Tuning a minibinder against a response regulator receiver domain

The target, a response regulator receiver domain-containing protein from Bacillaceae: MNSLTVALIEDEPSHATLMDYHLKQIGVTVHLYTSGQAYLQEMDTFSNQLVIISDQIYAEQITDFVSELEKRSSVPMLIMTTGRQERVQTTTITIEYLHKPFSIHKFRQSVSAFLDDTLITI

The starting minibinder, 67 residues long: NEEEEEEEELSAGELAYLGAYIRILHRKLMKIVKKMKKKGKSSPEDEKEIDKLLEQLYRAERYFFSN

The predicted pose of the binder on its target:
């Protein structure tokens, strides 16, 4: 079976390490990035099925990041968010939100649903 | 945001205390995760503690980074 690939954009080491562990338990290959810029620079070197990003890194810039990303990719996104989240407008990228605080079980469920069901939201 | 307005004015001492609290929680979380990685498994007890730490961390970090 080919391993599915997930990009995780998280700059806090304990959160990143926790999420990396559980993503690997689901059976995916994980590429870790501490910024959206780092992801944009390396995204063409692999094919991934999901981008996971914390809104804490991009609270005011998430729309700009998505705008740049959708020029180059239609990979779906899971945004981990703290509250009243403005919906990001896009025609090509499926975006789902995981609201903080969340349990690690909810995190695993959200990711697995994306990868197992190939969920597509237009 | 009635009660949250008062939290926007954390003193330097209160912010330092909150920062130290957050660092302790990160260390606890990292310790559990490193143990799970070494063993290759997580126990239900570890998962329960992780969920508690995540809740505490996300709430504390929300206040810390709002100031």
């Amino acid at each position: 079976m080919n391993s599915l690939t997930v990009a995780l954009i998280e700059d806090e080491p304990s959160h990143a390490t926790l999420m990396d562990y559980h993503l690997k338990q689901i059976g995916v290959t994980v590429h870790l990035y501490t910024s959206g810029q780092a992801y944009l620079q390396e995204m063409d070197t692999f094919s991934n099925q999901l981008v996971i990003i914390s809104d804490q890194i991009y609270a005011e810039q998430i729309t700009d990041f998505v705008s740049e990303l959708e020029k180059r990719s239609s990979v779906p996104m899971l945004i981990m968010t703290t509250g009243r989240q403005e919906r990001v407008q896009t025609t090509t990228i499926t975006i789902e939100y995981l609201h903080k605080p969340f349990s690690i079980h909810k995190f695993r469920q959200s990711v697995s649903a994306f990868l197992d069901d190939t969920l597509i939201t237009i | 945001n009635e009660e949250e307005e008062e939290e926007e004015e954390l003193s330097a001492g209160e912010l330092a205390y909150l920062g130290a609290y957050i660092r302790i929680l990160h260390r606890k979380l990292m310790k559990i995760v490193k143990k799970m990685k070494k063993k290759g498994k997580s126990s239900p007890e570890d998962e329960k503690e992780i969920d508690k730490l995540l809740e505490q961390l996300y709430r504390a970090e929300r206040y810390f980074f709002s100031n």

The binder lays two helices against the target. Its first helix runs along a target helix carrying Ser14, His15, Thr17, Leu18 and Tyr21. Its second also meets the target's His15 and Leu18, and reaches Gln56 and the stretch from Lys100 to Ile104. Each design below mutates the best sequence so far, called the parent, and is compared with it. All structures and binding effects are computed estimates that only experiments could confirm.

If H26N were made, binding would probably be unchanged. In the binder's first helix, His26 packs against the target's Glu12, Ser14 and His15 and hydrogen-bonds to Ser14. The smaller Asn26 keeps the Glu12 contact and hydrogen-bonds to both Ser14 and His15, but the binder's Leu57 and Tyr58 lose touch with His15. Polar gains may offset lost packing, and the parent stays.

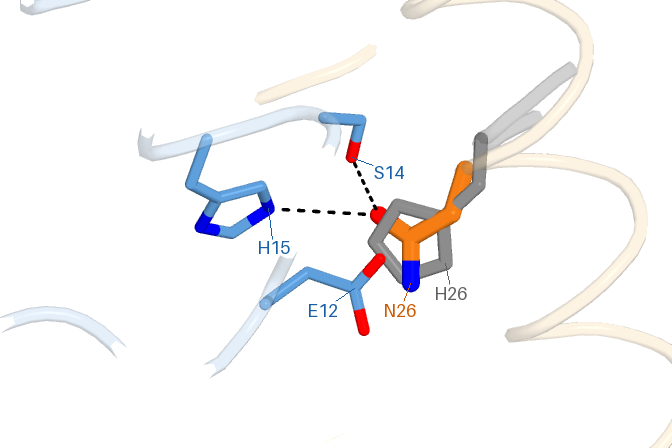
H26N beside target Glu12, Ser14 and His15, with the old side chain gray, the new one orange and target residues blue. Here and below, any dashes link polar atoms that lie close in one sampled model; the text goes by what most predictions agree on, which may be fewer bonds.

What G40K/Y58V/E61R does to predicted binding is reduce it sharply, leaving no reliable pose. In the parent's second helix, Tyr58 spans the target's His15, Lys100, Pro101 and Phe102, and Glu61 hydrogen-bonds to His15. Valine has much less reach, and arginine reverses the charge. Gly40, in the loop between the helices, also gains a side chain, so the cause cannot be singled out.

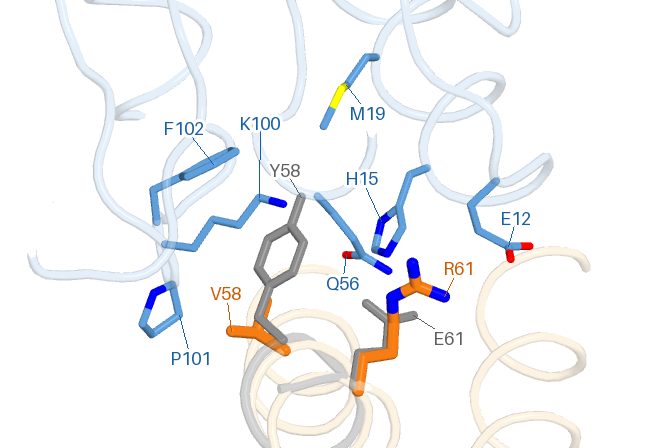
Y58V and E61R overlaid on the parent's pose, near target His15, Lys100, Pro101 and Phe102.

Modelled with the target, V33F/E55R/L57M/F65M appears to be a much weaker binder, with no dependable placement. The binder's Val33 sits against the target's Thr17 and Leu18, where a phenyl ring may not fit. The other mutations alter second-helix residues that rest on the target's Pro101, His15 and Gln56, and any could contribute.

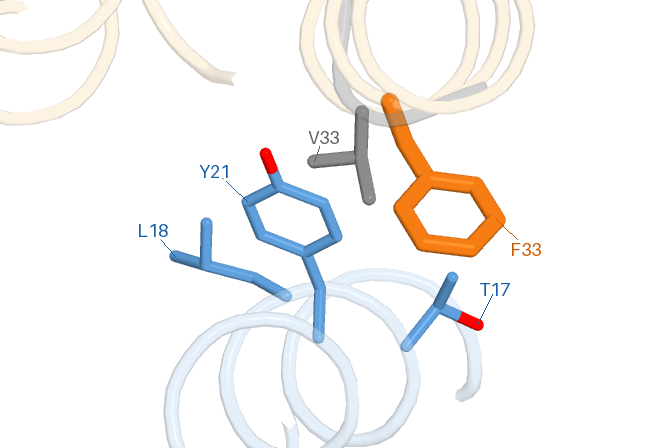
V33F overlaid on the parent's pose, beside target Thr17, Leu18 and Tyr21.

Y58W on its own is probably a worse binder. Tryptophan keeps the tyrosine's contacts with the target's Lys100 and Pro101 but loses His15 and Phe102. Although larger, the indole seems to sit less well between the target's helix and loop in this setting.

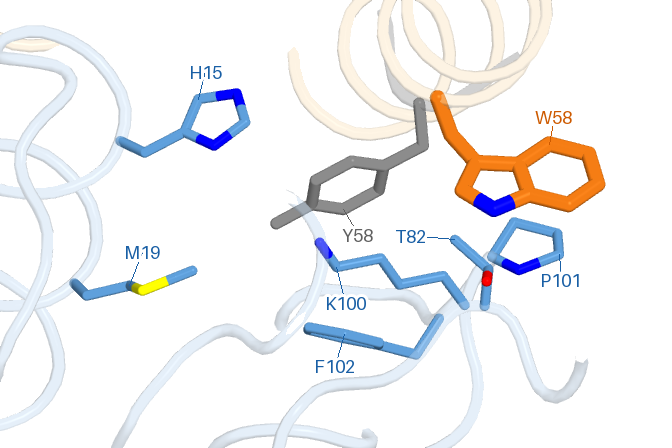
Y58W among target His15, Lys100, Pro101 and Phe102.

With A12P/H26N/Y58W/S66A, binding would probably stay about level. The binder's positions 12 and 66 make no lasting target contact, and Asn26 again hydrogen-bonds to the target's Ser14 and His15. Trp58 now retains Phe102, though the binder's Leu57 and Glu61 let go of His15. The cost of tryptophan therefore seems to depend on its surroundings. The starting sequence remains the parent.

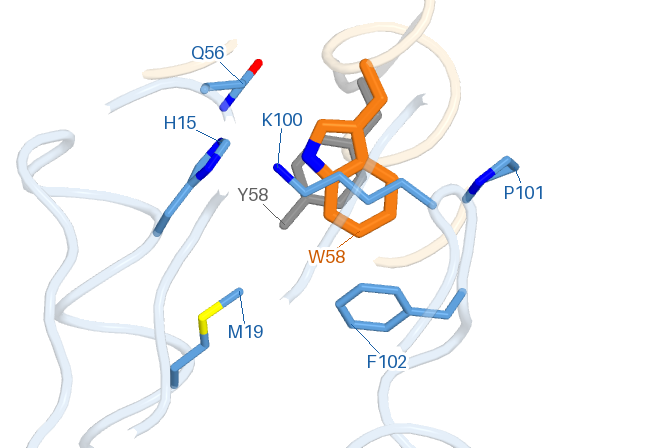
Y58W with target His15, Gln56, Lys100, Pro101 and Phe102.

The predicted effect of L29V/Y58L/F65I is a large loss of binding, and no pose can be trusted. Valine shortens the binder's Leu29, which lies on the target's Ser14 and Leu18. The aromatic rings that meet the Lys100 to Phe102 loop and Gln56 both become aliphatic. All these side chains remain hydrophobic, which suggests that shape and reach matter as well.

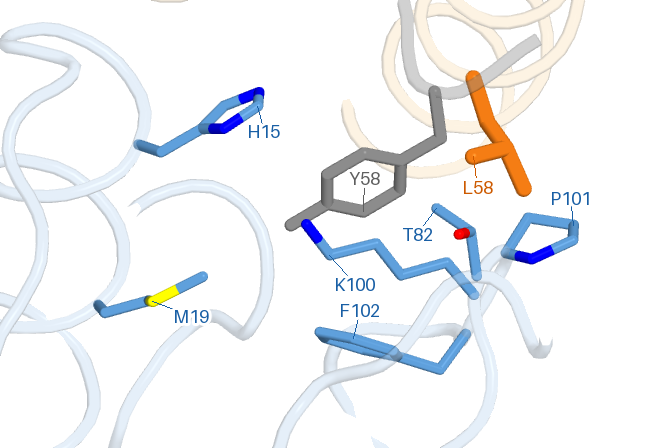
Y58L near target His15, Lys100, Pro101 and Phe102.

In the model, G40L/S42I/D51L/E55K looks far weaker and finds no convincing position. The binder's Asp51 packs on the target's Ser103 and hydrogen-bonds to the backbone of Ile104, a bond that a leucine side chain cannot make. Lysine reverses the charge at position 55, beside the target's Pro101, and the binder's loop takes on hydrophobic bulk near Tyr21. Each is a plausible liability.

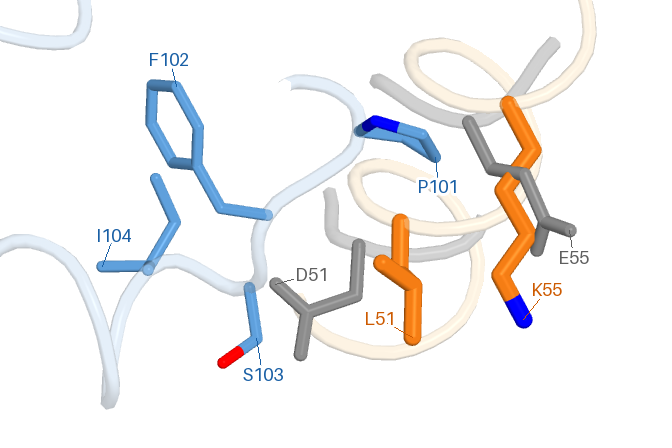
D51L and E55K beside target Pro101, Phe102, Ser103 and Ile104.

K37L/E55A/Y58E/F65L is likely a worse binder. Leu37, Ala55 and Leu65 still touch the target's Tyr21, Pro101 and Gln56, respectively. Glu58, however, reaches only Lys100 and Pro101, and the binder's His26 loses its hold on Ser14 and His15. Glutamate may suit the nearby lysine, but it offers no ring to cover His15 and Phe102.

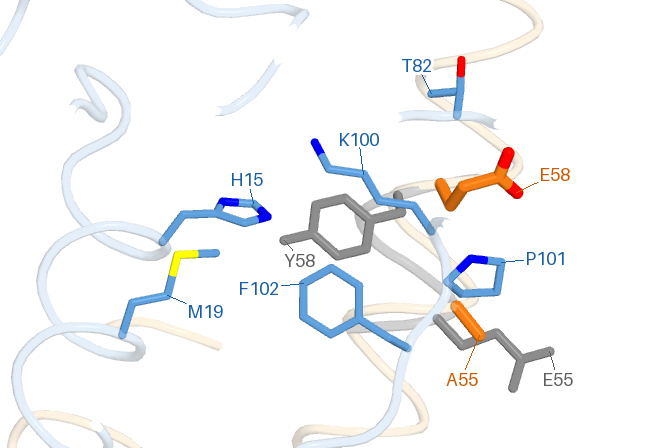
Y58E and E55A near target His15, Lys100, Pro101 and Phe102.

If E3D/H26N/V33A/I50T were made, binding would probably improve. Asp3 has no steady target contact, and Asn26 forms its familiar hydrogen bonds. Ala33 still meets the target's Thr17 and Leu18, while Thr50, in the second helix, keeps Leu18 and adds Ile104. The binder's Lys37 gains a salt bridge to Asp20 and its Ser42 backbone bonds to Tyr21, although Tyr58 loses His15 and Phe102. Smaller side chains may let the helices settle differently. H26N alone was neutral, so the predicted gain seems to need at least one companion. This design becomes the parent.

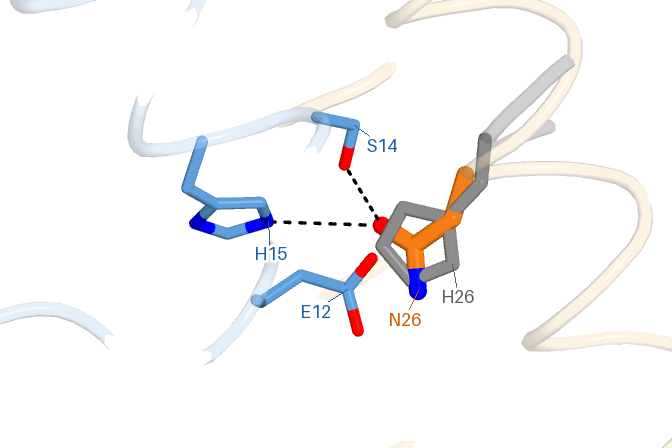
H26N beside target Glu12, Ser14 and His15.

N26S/G40D/D51K/E55M is expected to reduce binding severely, and its pose is uncertain. Serine may be too short to bridge the target's Ser14 and His15 as Asn26 does. Lys51 cannot accept a hydrogen bond from the target's Ile104 backbone, and the binder's Gly40 and Glu55 change too, so the explanation is open.

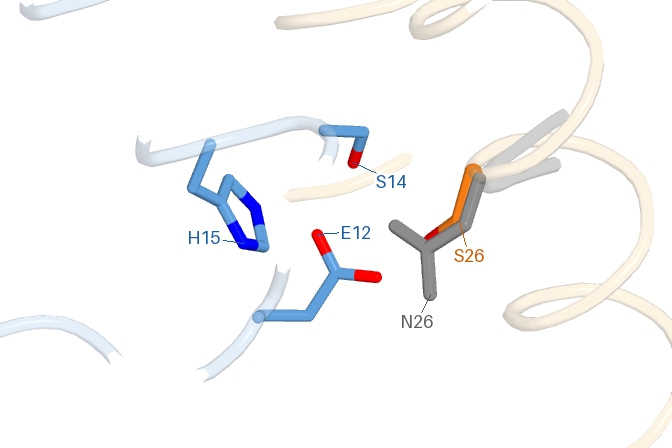
N26S beside target Glu12, Ser14 and His15.

The modelled M36I/Y58W/E61K variant seems a weaker binder. Ile36 keeps methionine's contact with the target's Tyr21. Trp58 trades Thr82 for His15 and Phe102, and Lys61 forms a salt bridge with the target's Glu12. Meanwhile, the binder's Asn26 loses its bond to His15, Leu29 leaves Leu18, and Lys37 leaves Thr17. Attractive new contacts on the second helix may come at the expense of the first.

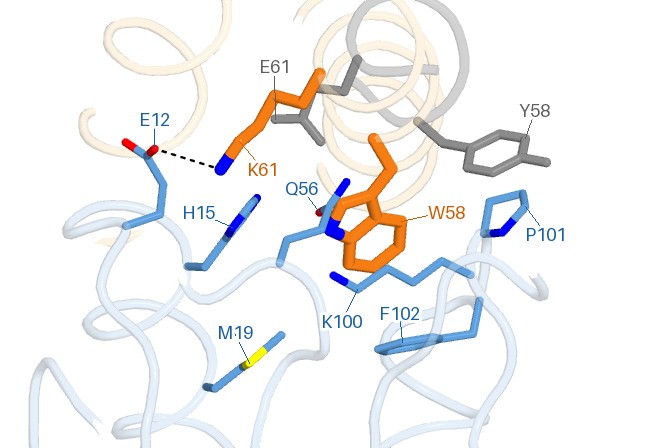
Y58W and E61K near target Glu12, His15, Lys100, Pro101 and Phe102.

E2N/K37V/E47M is probably a better binder. Asn2 makes no regular target contact. Val37 gives up lysine's salt bridge to the target's Asp20 and its contact with Thr17, but stays on Tyr21. In the second helix, Glu47 only grazed the target's His22, whereas Met47 packs against His22 and Ile104, and the binder's Met36 also reaches His22. Added nonpolar packing plausibly outweighs an exposed salt bridge, though no mutation is tested alone. This design is the new parent.

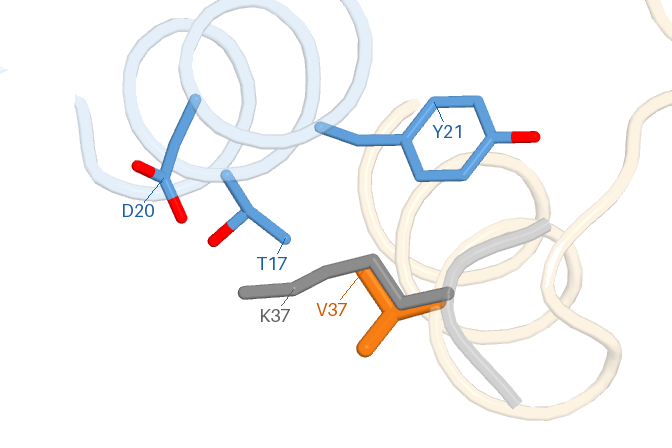
K37V beside target Thr17, Asp20 and Tyr21.

With G40H/D51A/E55Q/Y58R, binding would probably be badly compromised, as no credible pose emerges. Ala51 cannot keep aspartate's bond to the target's Ile104 backbone. Arg58 replaces a ring lying on Thr82, Lys100 and Pro101 with a positive charge that Lys100 may repel. The changes at binder positions 40 and 55 could add to the loss.

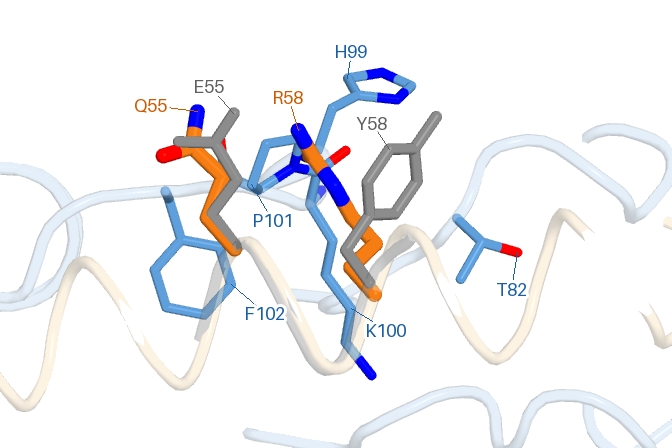
Y58R and E55Q overlaid on the parent's pose, near target Thr82, Lys100 and Pro101.

What A33K/E55R/E61D/F65Y does to computed binding is weaken it greatly, again without a reliable pose. Lys33 puts a long, charged side chain where alanine fits against the target's Thr17 and Leu18, and Arg55 reverses the charge beside Pro101. The binder's Glu61 and Phe65 have no steady contacts in this parent, making positions 33 and 55 the likelier causes.

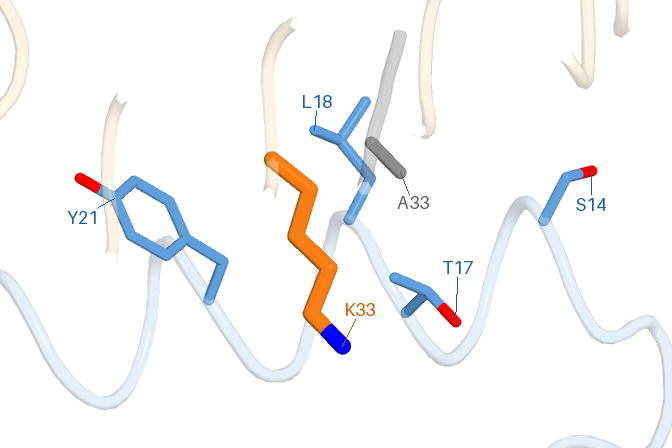
A33K beside target Ser14, Thr17, Leu18 and Tyr21.

Modelled in the complex, E6A seems no different as a binder. Position 6 lies in a loop near the binder's N-terminus, and neither glutamate nor alanine engages the target consistently. The parent is kept.

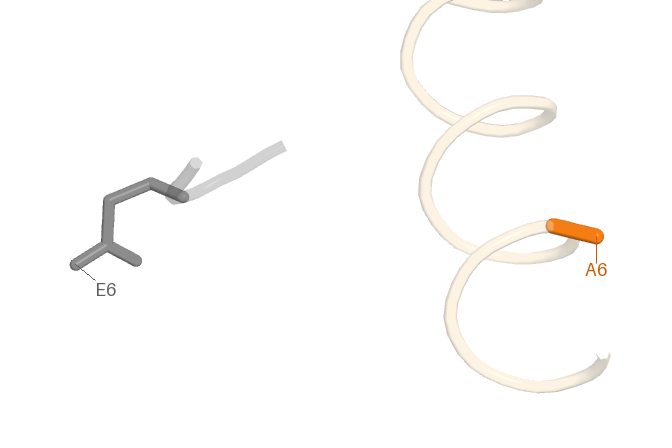
E6A with the parent overlaid on the new pose, and no target residue close enough to draw.

L57I is probably a better binder. Leucine and isoleucine alike only brush the target's His15, but the binder's Leu54 and Tyr58 now pack against that histidine, and Ser42 regains Tyr21. Contacts from Met36 to the target's His22 and from Tyr58 to Thr82 fall away. The benefit appears indirect, perhaps because the differently branched side chain adjusts how the second helix sits. This design becomes the parent.

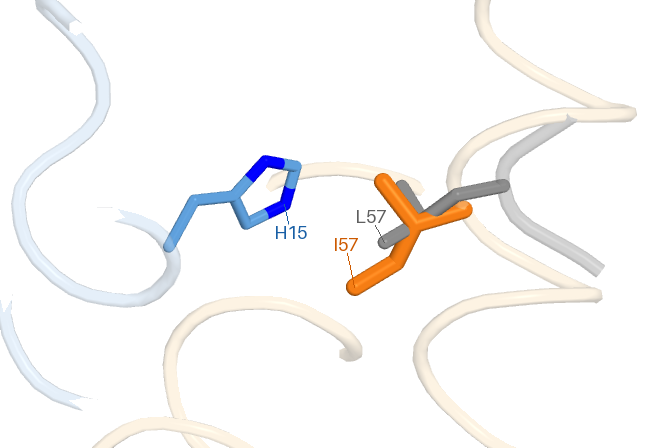
L57I beside target His15.

If T50K/L54S/R62W were made, binding would probably fall steeply, with no well-defined pose. Lys50 brings a charge to the target's hydrophobic Leu18, and Ser54 removes the leucine that packs on His15. Trp62 relieves a like-charge pairing between the binder's Arg62 and the target's Arg84, but any benefit is hidden in this combination.

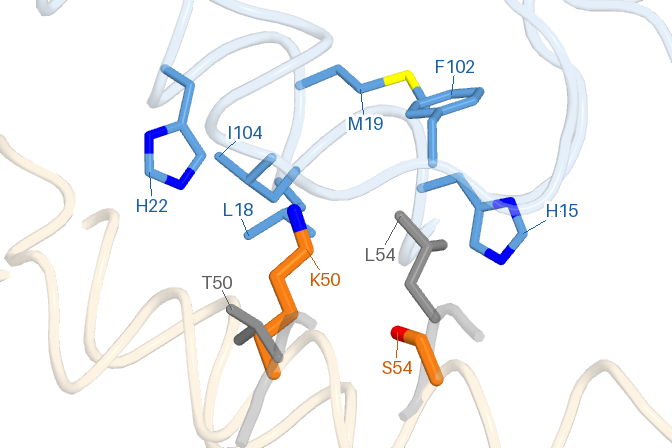
L54S and T50K overlaid on the parent's pose, near target His15, Leu18 and Ile104.

The best design overall carries E2N/E3D/H26N/V33A/K37V/E47M/T50 in place of the starting residues, with threonine introduced by I50T, together with L57I. It is predicted to bind far better than the start, with a confidently modelled interface.

Its sequence is: NNDEEEEEELSAGELAYLGAYIRILNRKLMKIAKKMVKKGKSSPEDMKETDKLLEQIYRAERYFFSN

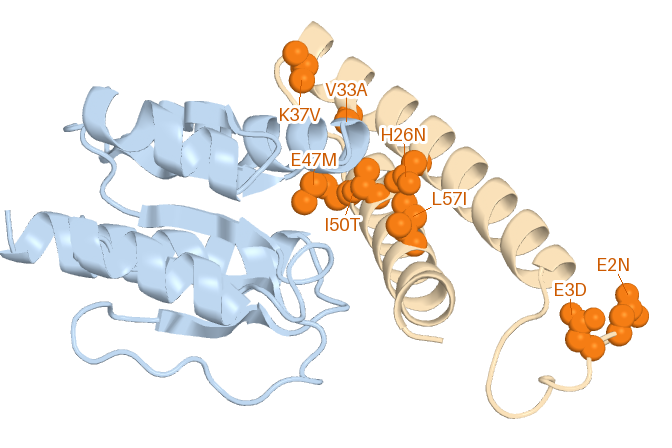
The final complex, with the target pale blue, the binder pale orange and side chains that differ from the start as orange spheres.

Along the binder's first helix, the predictions favor a polar residue at 26 that can hydrogen-bond to the target's Ser14 and His15, with asparagine and histidine comparable. Leu29, Met30 and a small residue at 33 cover the surface from Pro13 to Leu18, while Met36, Val37 and the backbone of the following loop engage Tyr21.

Along the second helix, they favor methionine at 47 against the target's His22 and Ile104, a compact uncharged residue at 50 on Leu18, and Asp51 bonded to the Ile104 backbone. Leu54 and Tyr58 pack on His15, apparently helped by isoleucine at 57. Tyr58 also spans Lys100 to Phe102, and no design replacing it comes out ahead. Glu55 rests on the target's Pro101, and Glu61 and Phe65 meet Gln56.

The predictions disfavor bulk or charge at binder position 33, lysine at 50 paired with serine at 54, loss of the ring at 58, and replacement of Gly40, Asp51 or Glu55. These warnings all come from combined mutations, so they mark risks without proving individual causes. Overall, the models favor close, mostly nonpolar packing held in place by well-positioned hydrogen bonds, and a new salt bridge is no guarantee of stronger predicted binding.